Researcher: This site on a DUF4145 domain-containing protein mixes charged and greasy side chains, so a binder has to bury nonpolar surface without stranding charges away from water.

The target is MARVVPTQIIDLIDQTRTIFKSQPPHVSHQSVAGLTAIVHLIDNLPSEFLTISGTDYSDLVCGVEAIRNSVAFWQRRGNLQVTISDIRDKNVLQILRDALEKCPDQIPSPMTTELAFIEDADLRNSIRLDISAATNALHNGEWKAATVLAGSASEALLLWAIEKSPDLSTLEERPKGSPERWDFSGYITVATSLKLIKDNTKKITEIAKYFRNLIHPGRAQRLSEVCDRATALTALAAVESIARDLASALPHTAHAA

The starting design, a 63-residue minibinder, is NQEIIEKMLKILDEEIDKRMKKLKEAEDSDDDDDEEYDKALKTLKELAEAYALLAYFYNREEQ

This is the structural model for those sequences.
Amino acid sequence: MARVVPTQIIDLIDQTRTIFKSQPPHVSHQSVAGLTAIVHLIDNLPSEFLTISGTDYSDLVCGVEAIRNSVAFWQRRGNLQVTISDIRDKNVLQILRDALEKCPDQIPSPMTTELAFIEDADLRNSIRLDISAATNALHNGEWKAATVLAGSASEALLLWAIEKSPDLSTLEERPKGSPERWDFSGYITVATSLKLIKDNTKKITEIAKYFRNLIHPGRAQRLSEVCDRATALTALAAVESIARDLASALPHTAHAA
Amino acid sequence: NQEIIEKMLKILDEEIDKRMKKLKEAEDSDDDDDEEYDKALKTLKELAEAYALLAYFYNREEQ
């Protein structure tokens, strides 16, 4: 099932309002599709995005119902335009827009690995969002997206761990430049040398990297045909193995923070 | 037990390395059999899933 976020619904509201120019919101042949889509998208917005409460929440509910009832009434009357009643002297689309502006566009699934060893909350949440998106992609059969998103989460975890390691400066053989400029192979090699990940985690991650980067223009191989459930599962297993190994290593690295 | 899982992981590691080498060599050649390539890639995927599962159980026993 396709999902949208509050900002995308706000964009649809803004697009739909252009139909009315300076007139109040109303149901007509021109507006009914936009109004119906707005209601449908709000109805199907996962409850985790609706972080508002009290008057903001009741106004959202009342606004949705006002549109729904007006569309139903318009349908019974055919081509006769139906004005949608204001709520608290505000037009209904402004009420919905104001409520949705207070909702977040991104939340990780509660089932996503916590990554508590990362003290930077913004970074922690960013990586957790990638893992959550990869898991959702896997469940939706979006194998390439799951494989790529999990690989990105793995890279972010390894980069963070390398940058936090007090022992990085002691390595004699490492890629040139600052860690954020290295490739995925460099992250895997250095993280293993620093004992941040175990050898079997190294192996899983190398395979996941191979699957993500598998492109050969001279073959009947396409990224969509290479990526399947197996590549997605392998990439997600790599993320979980990295997170587990880093959590075990954390007292050594986190203490320095 | 942990020793049996470790031996199986080593066997899978070797098989994975062989298949990845074969696939990388085939990627550098214009004359490779596409059917043989597809079979090797499918085998690598099966080995990867088995490896990930066994590594999960191996690491759980350590923690």
């Amino acid at each position: 099932m396709a999902r949208v976020v509050p900002t995308q619904i706000i964009d649809l509201i803004d697009q739909t309002r252009t139909i009315f120019k300076s007139q109040p919101p109303h149901v007509s042949h021109q507006s009914v599709a936009g109004l119906t889509a707005i209601v449908h998208l709000i109805d199907n917005l996962p409850s985790e995005f609706l972080t508002i409460s009290g008057t903001d929440y009741s106004d959202l509910v009342c606004g949705v119902e006002a549109i729904r009832n007006s569309v139903a009434f318009w349908q019974r009357r055919g081509n006769l335009q139906v004005t949608i009643s204001d709520i608290r002297d505000k037009n209904v689309l402004q009420i919905l827009r104001d409520a949705l502006e207070k909702c977040p566009d991104q939340i990780p699934s509660p089932m996503t690995t916590e990554l508590a060893f990362i003290e930077d909350a913004d970074l922690r949440n960013s990586i957790r969002l990638d893992i959550s998106a990869a898991t959702n992609a896997l469940h939706n059969g979006e194998w390439k997206a799951a494989t790529v998103l999990a690989g990105s989460a793995s890279e972010a975890l390894l980069l963070w761990a390398i940058e936090k390691s007090p022992d990085l400066s002691t390595l004699e053989e490492r890629p040139k430049g600052s860690p954020e400029r290295w490739d995925f192979s460099g992250y895997i090699t250095v993280a293993t040398s620093l004992k941040l990940i175990k050898d079997n985690t190294k192996k899983i991650t190398e395979i996941a990297k191979y699957f993500r980067n598998l492109i050969h223009p001279g073959r009947a191989q396409r990224l969509s045909e290479v990526c399947d459930r197996a590549t997605a599962l392998t990439a997600l297993a790599a993320v979980e193995s990295i997170a587990r190994d880093l959590a075990s290593a954390l007292p050594h690295t986190a203490h320095a923070a | 037990n942990q020793e049996i899982i470790e031996k199986m992981l080593k066997i899978l590691d070797e098989e994975i390395d062989k298949r990845m080498k074969k696939l990388k060599e085939a990627e550098d050649s214009d004359d490779d059999d596409d059917e043989e390539y597809d079979k090797a890639l499918k085998t690598l995927k099966e080995l990867a899933e088995a490896y990930a599962l066994l590594a999960y159980f191996y690491n759980r026993e350590e923690q």

Modeller: The structures and binding changes here are all computed, not measured.

Researcher: Do the binder mutations I to A at position 16, A to L at 26 and Y to M at 37 compromise recognition?

Modeller: Yes, predicted recognition is compromised. Binder I16 and Y37 rest against target I207 and R219, respectively, while their smaller replacements only graze the target. Position 26 makes no lasting contact either way. The start remains the working design, on which each step builds until something beats it.

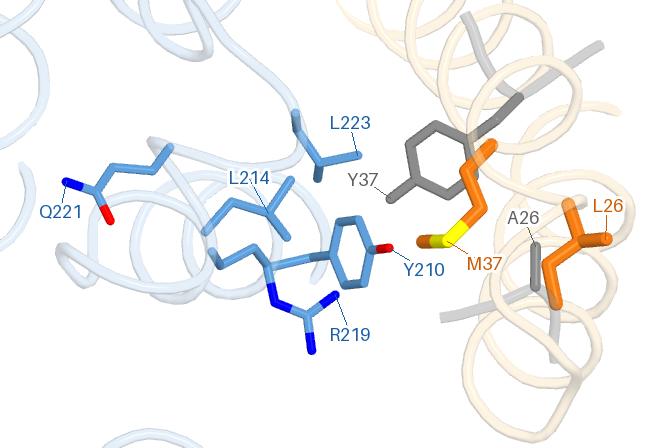
Y to M at 37 and A to L at 26 with target R219 and L223; old side chains are gray, new ones orange and target residues blue. Here and below, any dashes link polar atoms that lie close in one sampled model; only those that persist from model to model count as bonds in the text.

Researcher: Would M to H at position 20, K to W at 24 and K to Y at 45 outcompete the working design?

Modeller: No, it is predicted to lose badly. Binder M20 and K24 originally touch target Y210, and binder K45 pairs with target D228. The variant has no reliable placement, and no single mutation can be blamed.

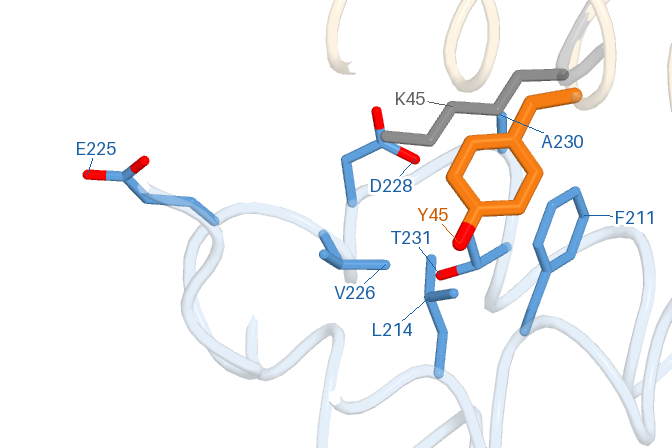
K to Y at 45, overlaid on the earlier pose, with target F211 and D228.

Researcher: Suppose K to R at position 45 comes alone. What happens to binding?

Modeller: It is expected to weaken. Arginine keeps the salt bridge to target D228 and the hydrogen bond to target V226's backbone, but leaves target A230. Binder D34 and A48 also lose target R219 and I207, which may contribute.

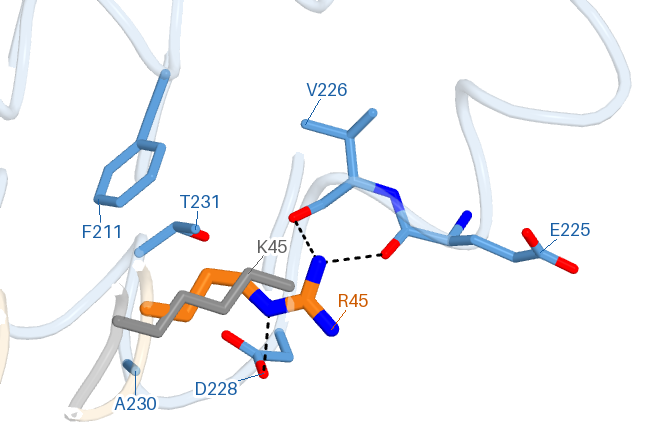
K to R at 45 with target V226, D228 and A230.

Researcher: Does E to L at position 62 compromise recognition?

Modeller: Yes, modelled recognition suffers. Glutamate forms a salt bridge with target K198, which leucine merely brushes, so the charge probably matters.

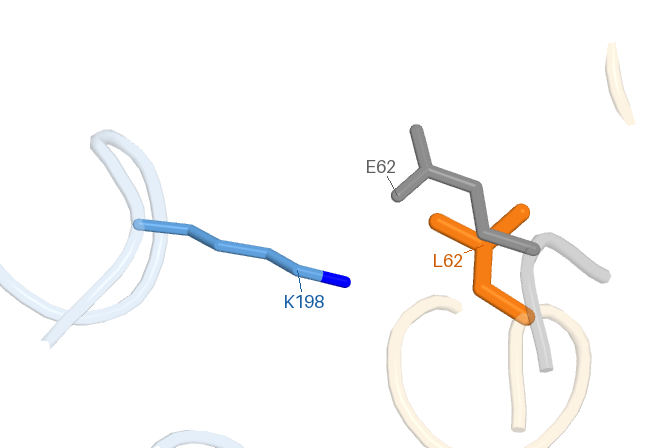
E to L at 62 with target K198.

Researcher: Would D to T at position 17, Y to L at 37 and L to K at 41 beat the working design?

Modeller: No, it is predicted to fall far behind, with no dependable pose. Binder D17 normally pairs with target K203, and binder Y37 meets target R219. Binder L41 lies against target L214 and V226, plausibly a poor home for a charge.

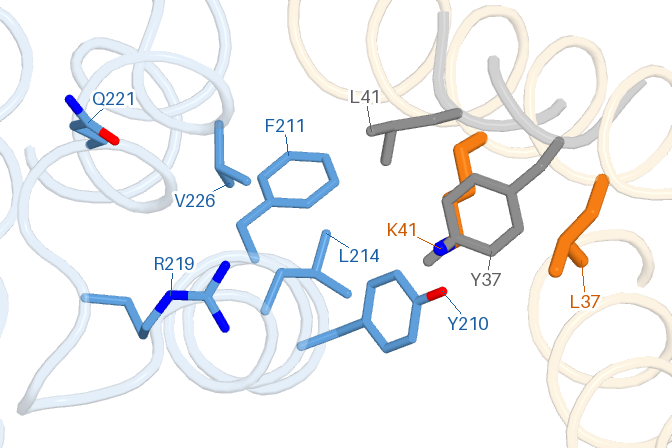
L to K at 41 and Y to L at 37 with target L214, R219 and V226.

Researcher: What happens with D to E at position 13, I to P at 16 and E to D at 27?

Modeller: Predicted binding weakens, and the pose is uncertain. The original residues meet target K203, I207 and Y210, respectively. Proline lacks the backbone hydrogen that stabilizes a helix and may disrupt the binder's first one, though this step doesn't isolate it.

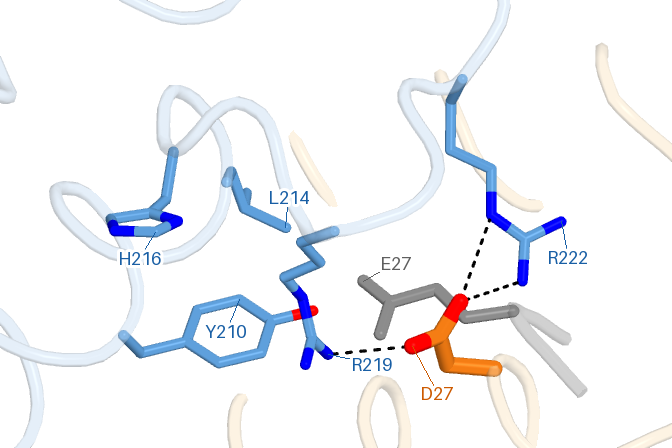
E to D at 27 with target Y210 and H216.

Researcher: Do Y to R at position 37, K to L at 45 and A to E at 55 compromise recognition?

Modeller: Yes, severely, in a prediction that yields no trustworthy pose. Leucine cannot keep the salt bridge to target D228. Arginine might repel target R219, and glutamate might crowd target N200.

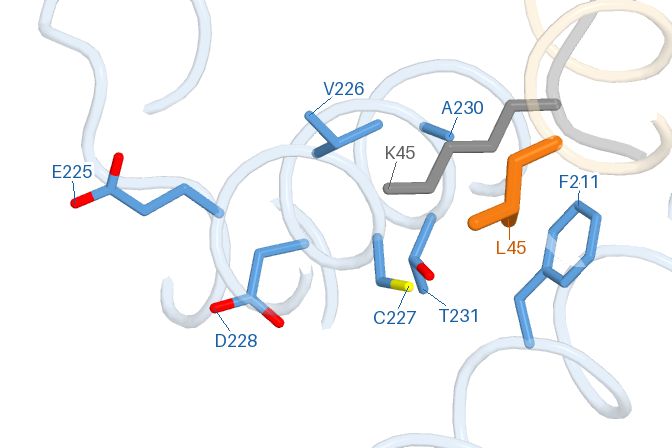
K to L at 45 with target F211 and D228.

Researcher: Would the variant with N to H at position 59 outcompete the working design?

Modeller: No, it is expected to lose. Histidine retains the hydrogen bond to target N200 and adds contacts with target K198 and R244. But the binder shifts, separating its D34 from target R219 and its Y56 from target R244, perhaps outweighing those gains.

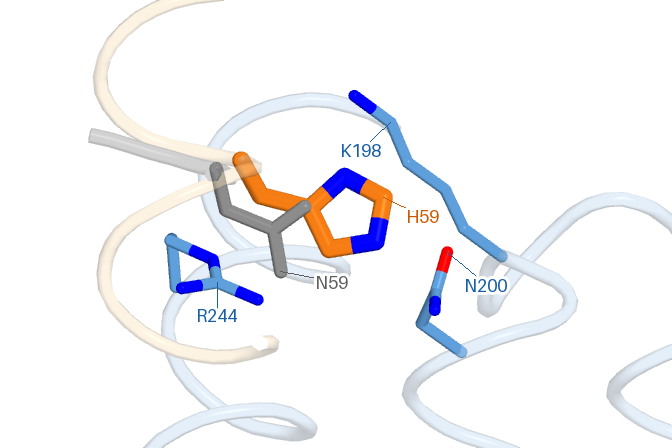
N to H at 59 with target K198, N200 and R244, the old binder overlaid on the new pose.

Researcher: Suppose L to V at position 23, L to F at 44 and Y to T at 51 are introduced. What follows?

Modeller: Computed binding weakens greatly, with no settled placement. Both leucines originally touch target Y210, and the tyrosine covers target N200, K203 and I204. Reshaping all three may spoil the fit.

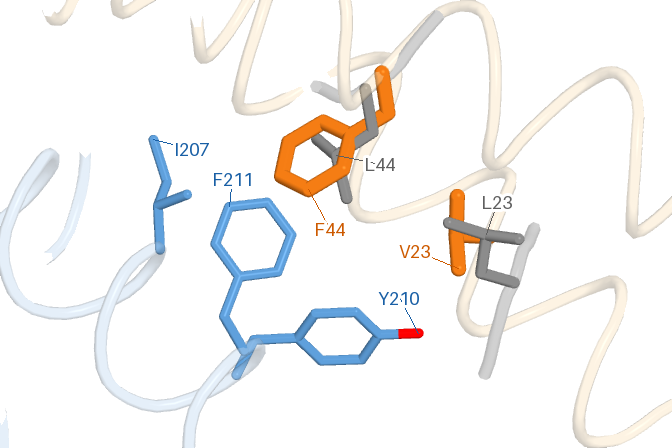
L to F at 44 and L to V at 23 with target Y210 and F211.

Researcher: Do D to S at position 17, Y to K at 58 and E to Q at 62 compromise recognition?

Modeller: Yes, predicted recognition declines. Serine keeps only a hydrogen bond to target K203, and glutamine trades target K198 for a hydrogen bond to target R244. Losing the salt bridges to both target lysines plausibly hurts. Position 58 just skims target N200 either way.

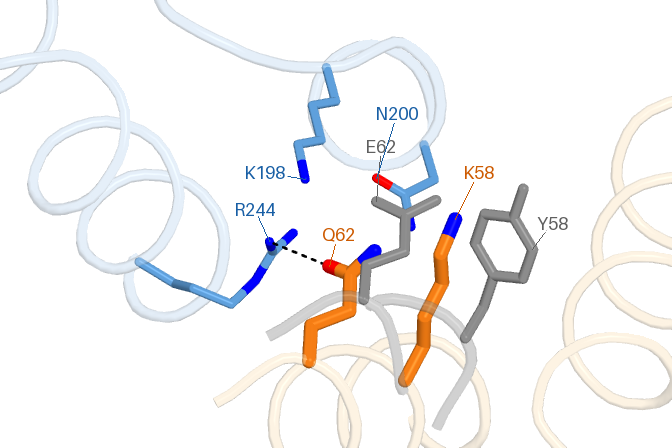
E to Q at 62 and Y to K at 58 with target K198, N200 and R244.

Researcher: Would the variant with A to F at position 48 outcompete the working design?

Modeller: No, it is predicted to lose heavily. Alanine's methyl, on the binder's second helix, tucks against target I207 and F211. The variant cannot be placed reliably, suggesting there is no room for a ring.

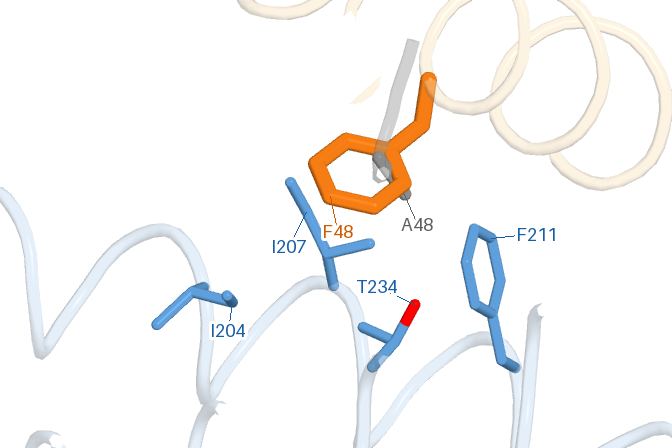
A to F at 48 with target I207 and F211.

Researcher: What happens with E to I at position 27, E to L at 49 and Y to F at 51?

Modeller: Binding is expected to improve, and this becomes the working design. Isoleucine gives up hydrogen bonds but stays against target H216. Leucine reaches target L233 as well as A230, and phenylalanine keeps target K203 and I204. The pose shifts, bringing binder A52, A55 and Y56 against target T234, I204 and E240. Broader nonpolar packing may explain the joint gain.

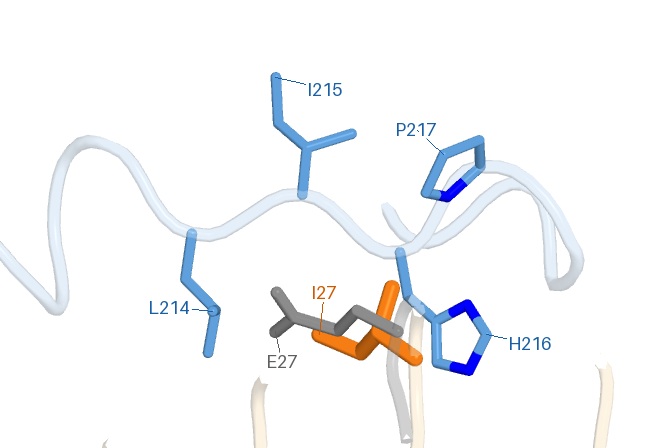
E to I at 27 with target L214 and H216, the old binder overlaid on the new pose.

Researcher: Do I to R at position 27, A to Y at 48 and L to Q at 49 compromise recognition?

Modeller: Yes, modelled recognition is far poorer, with no credible pose. Polar side chains replace greasy ones beside target H216 and L233, and another ring at binder position 48 may crowd target F211.

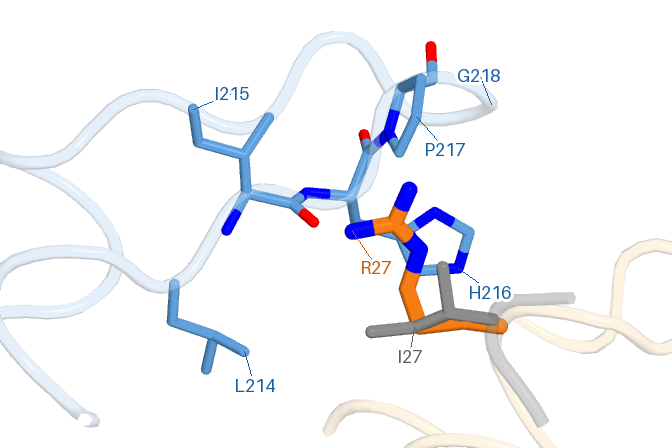
I to R at 27, overlaid on the earlier pose, with target L214 and H216.

Researcher: Would K to R at position 45 outcompete the current working design?

Modeller: Yes, it is predicted to, and it carries forward. Arginine keeps lysine's contacts and adds a hydrogen bond to target E225's backbone, while binder D32 and D34 gain salt bridges to target R222. Since the same mutation loses earlier, its value apparently depends on the surrounding sequence and pose.

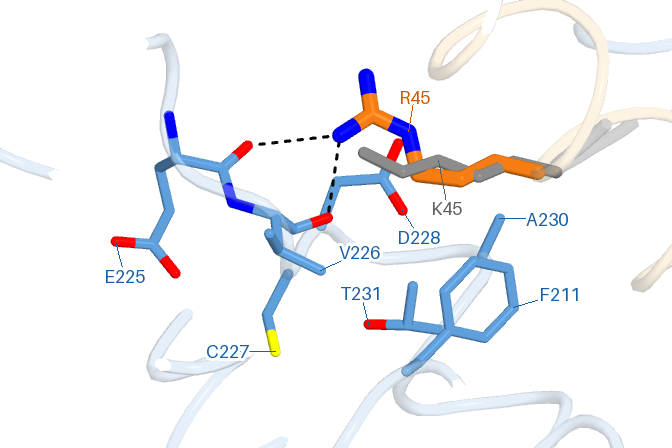
K to R at 45 with target E225, V226 and D228.

Researcher: Suppose I to Y at position 16 is introduced. What happens?

Modeller: Predicted binding weakens greatly, leaving the pose unresolved. Isoleucine fits against target I207, where tyrosine may be too bulky.

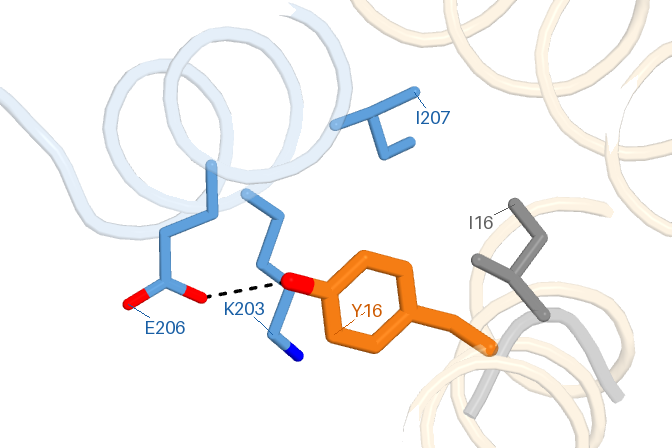
I to Y at 16 with target K203 and I207.

Researcher: Which design is best overall?

Modeller: The one carrying I27, R45, L49 and F51, predicted to bind far better than the start: NQEIIEKMLKILDEEIDKRMKKLKEAIDSDDDDDEEYDKALKTLRELALAFALLAYFYNREEQ

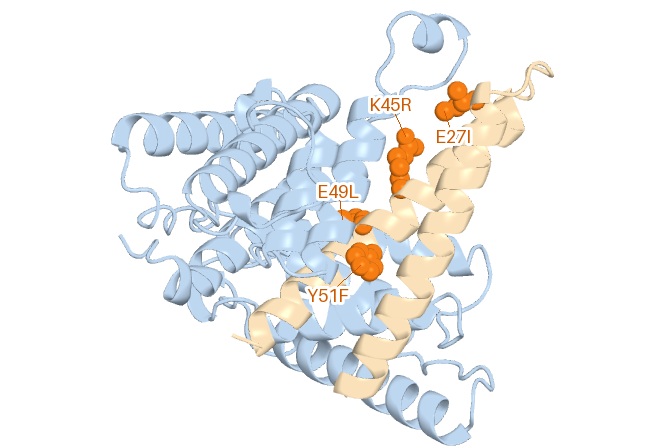
The final complex, target pale blue and binder pale orange, with mutated side chains as orange spheres.

Researcher: What does this target want from a binder?

Modeller: The predictions favor closely fitted nonpolar side chains along target I207, Y210 and F211: binder I16, M20, L44 and a small A48. They favor binder I27, L49 and F51 as a set, and with them arginine at 45 facing target D228. Acids at binder 13, 17 and 62 complement target K203 and K198, though only 62 is tested alone. The predictions disfavor aromatic rings at 16 or 48 and, less certainly, a charge at 41 or an uncharged residue at 45.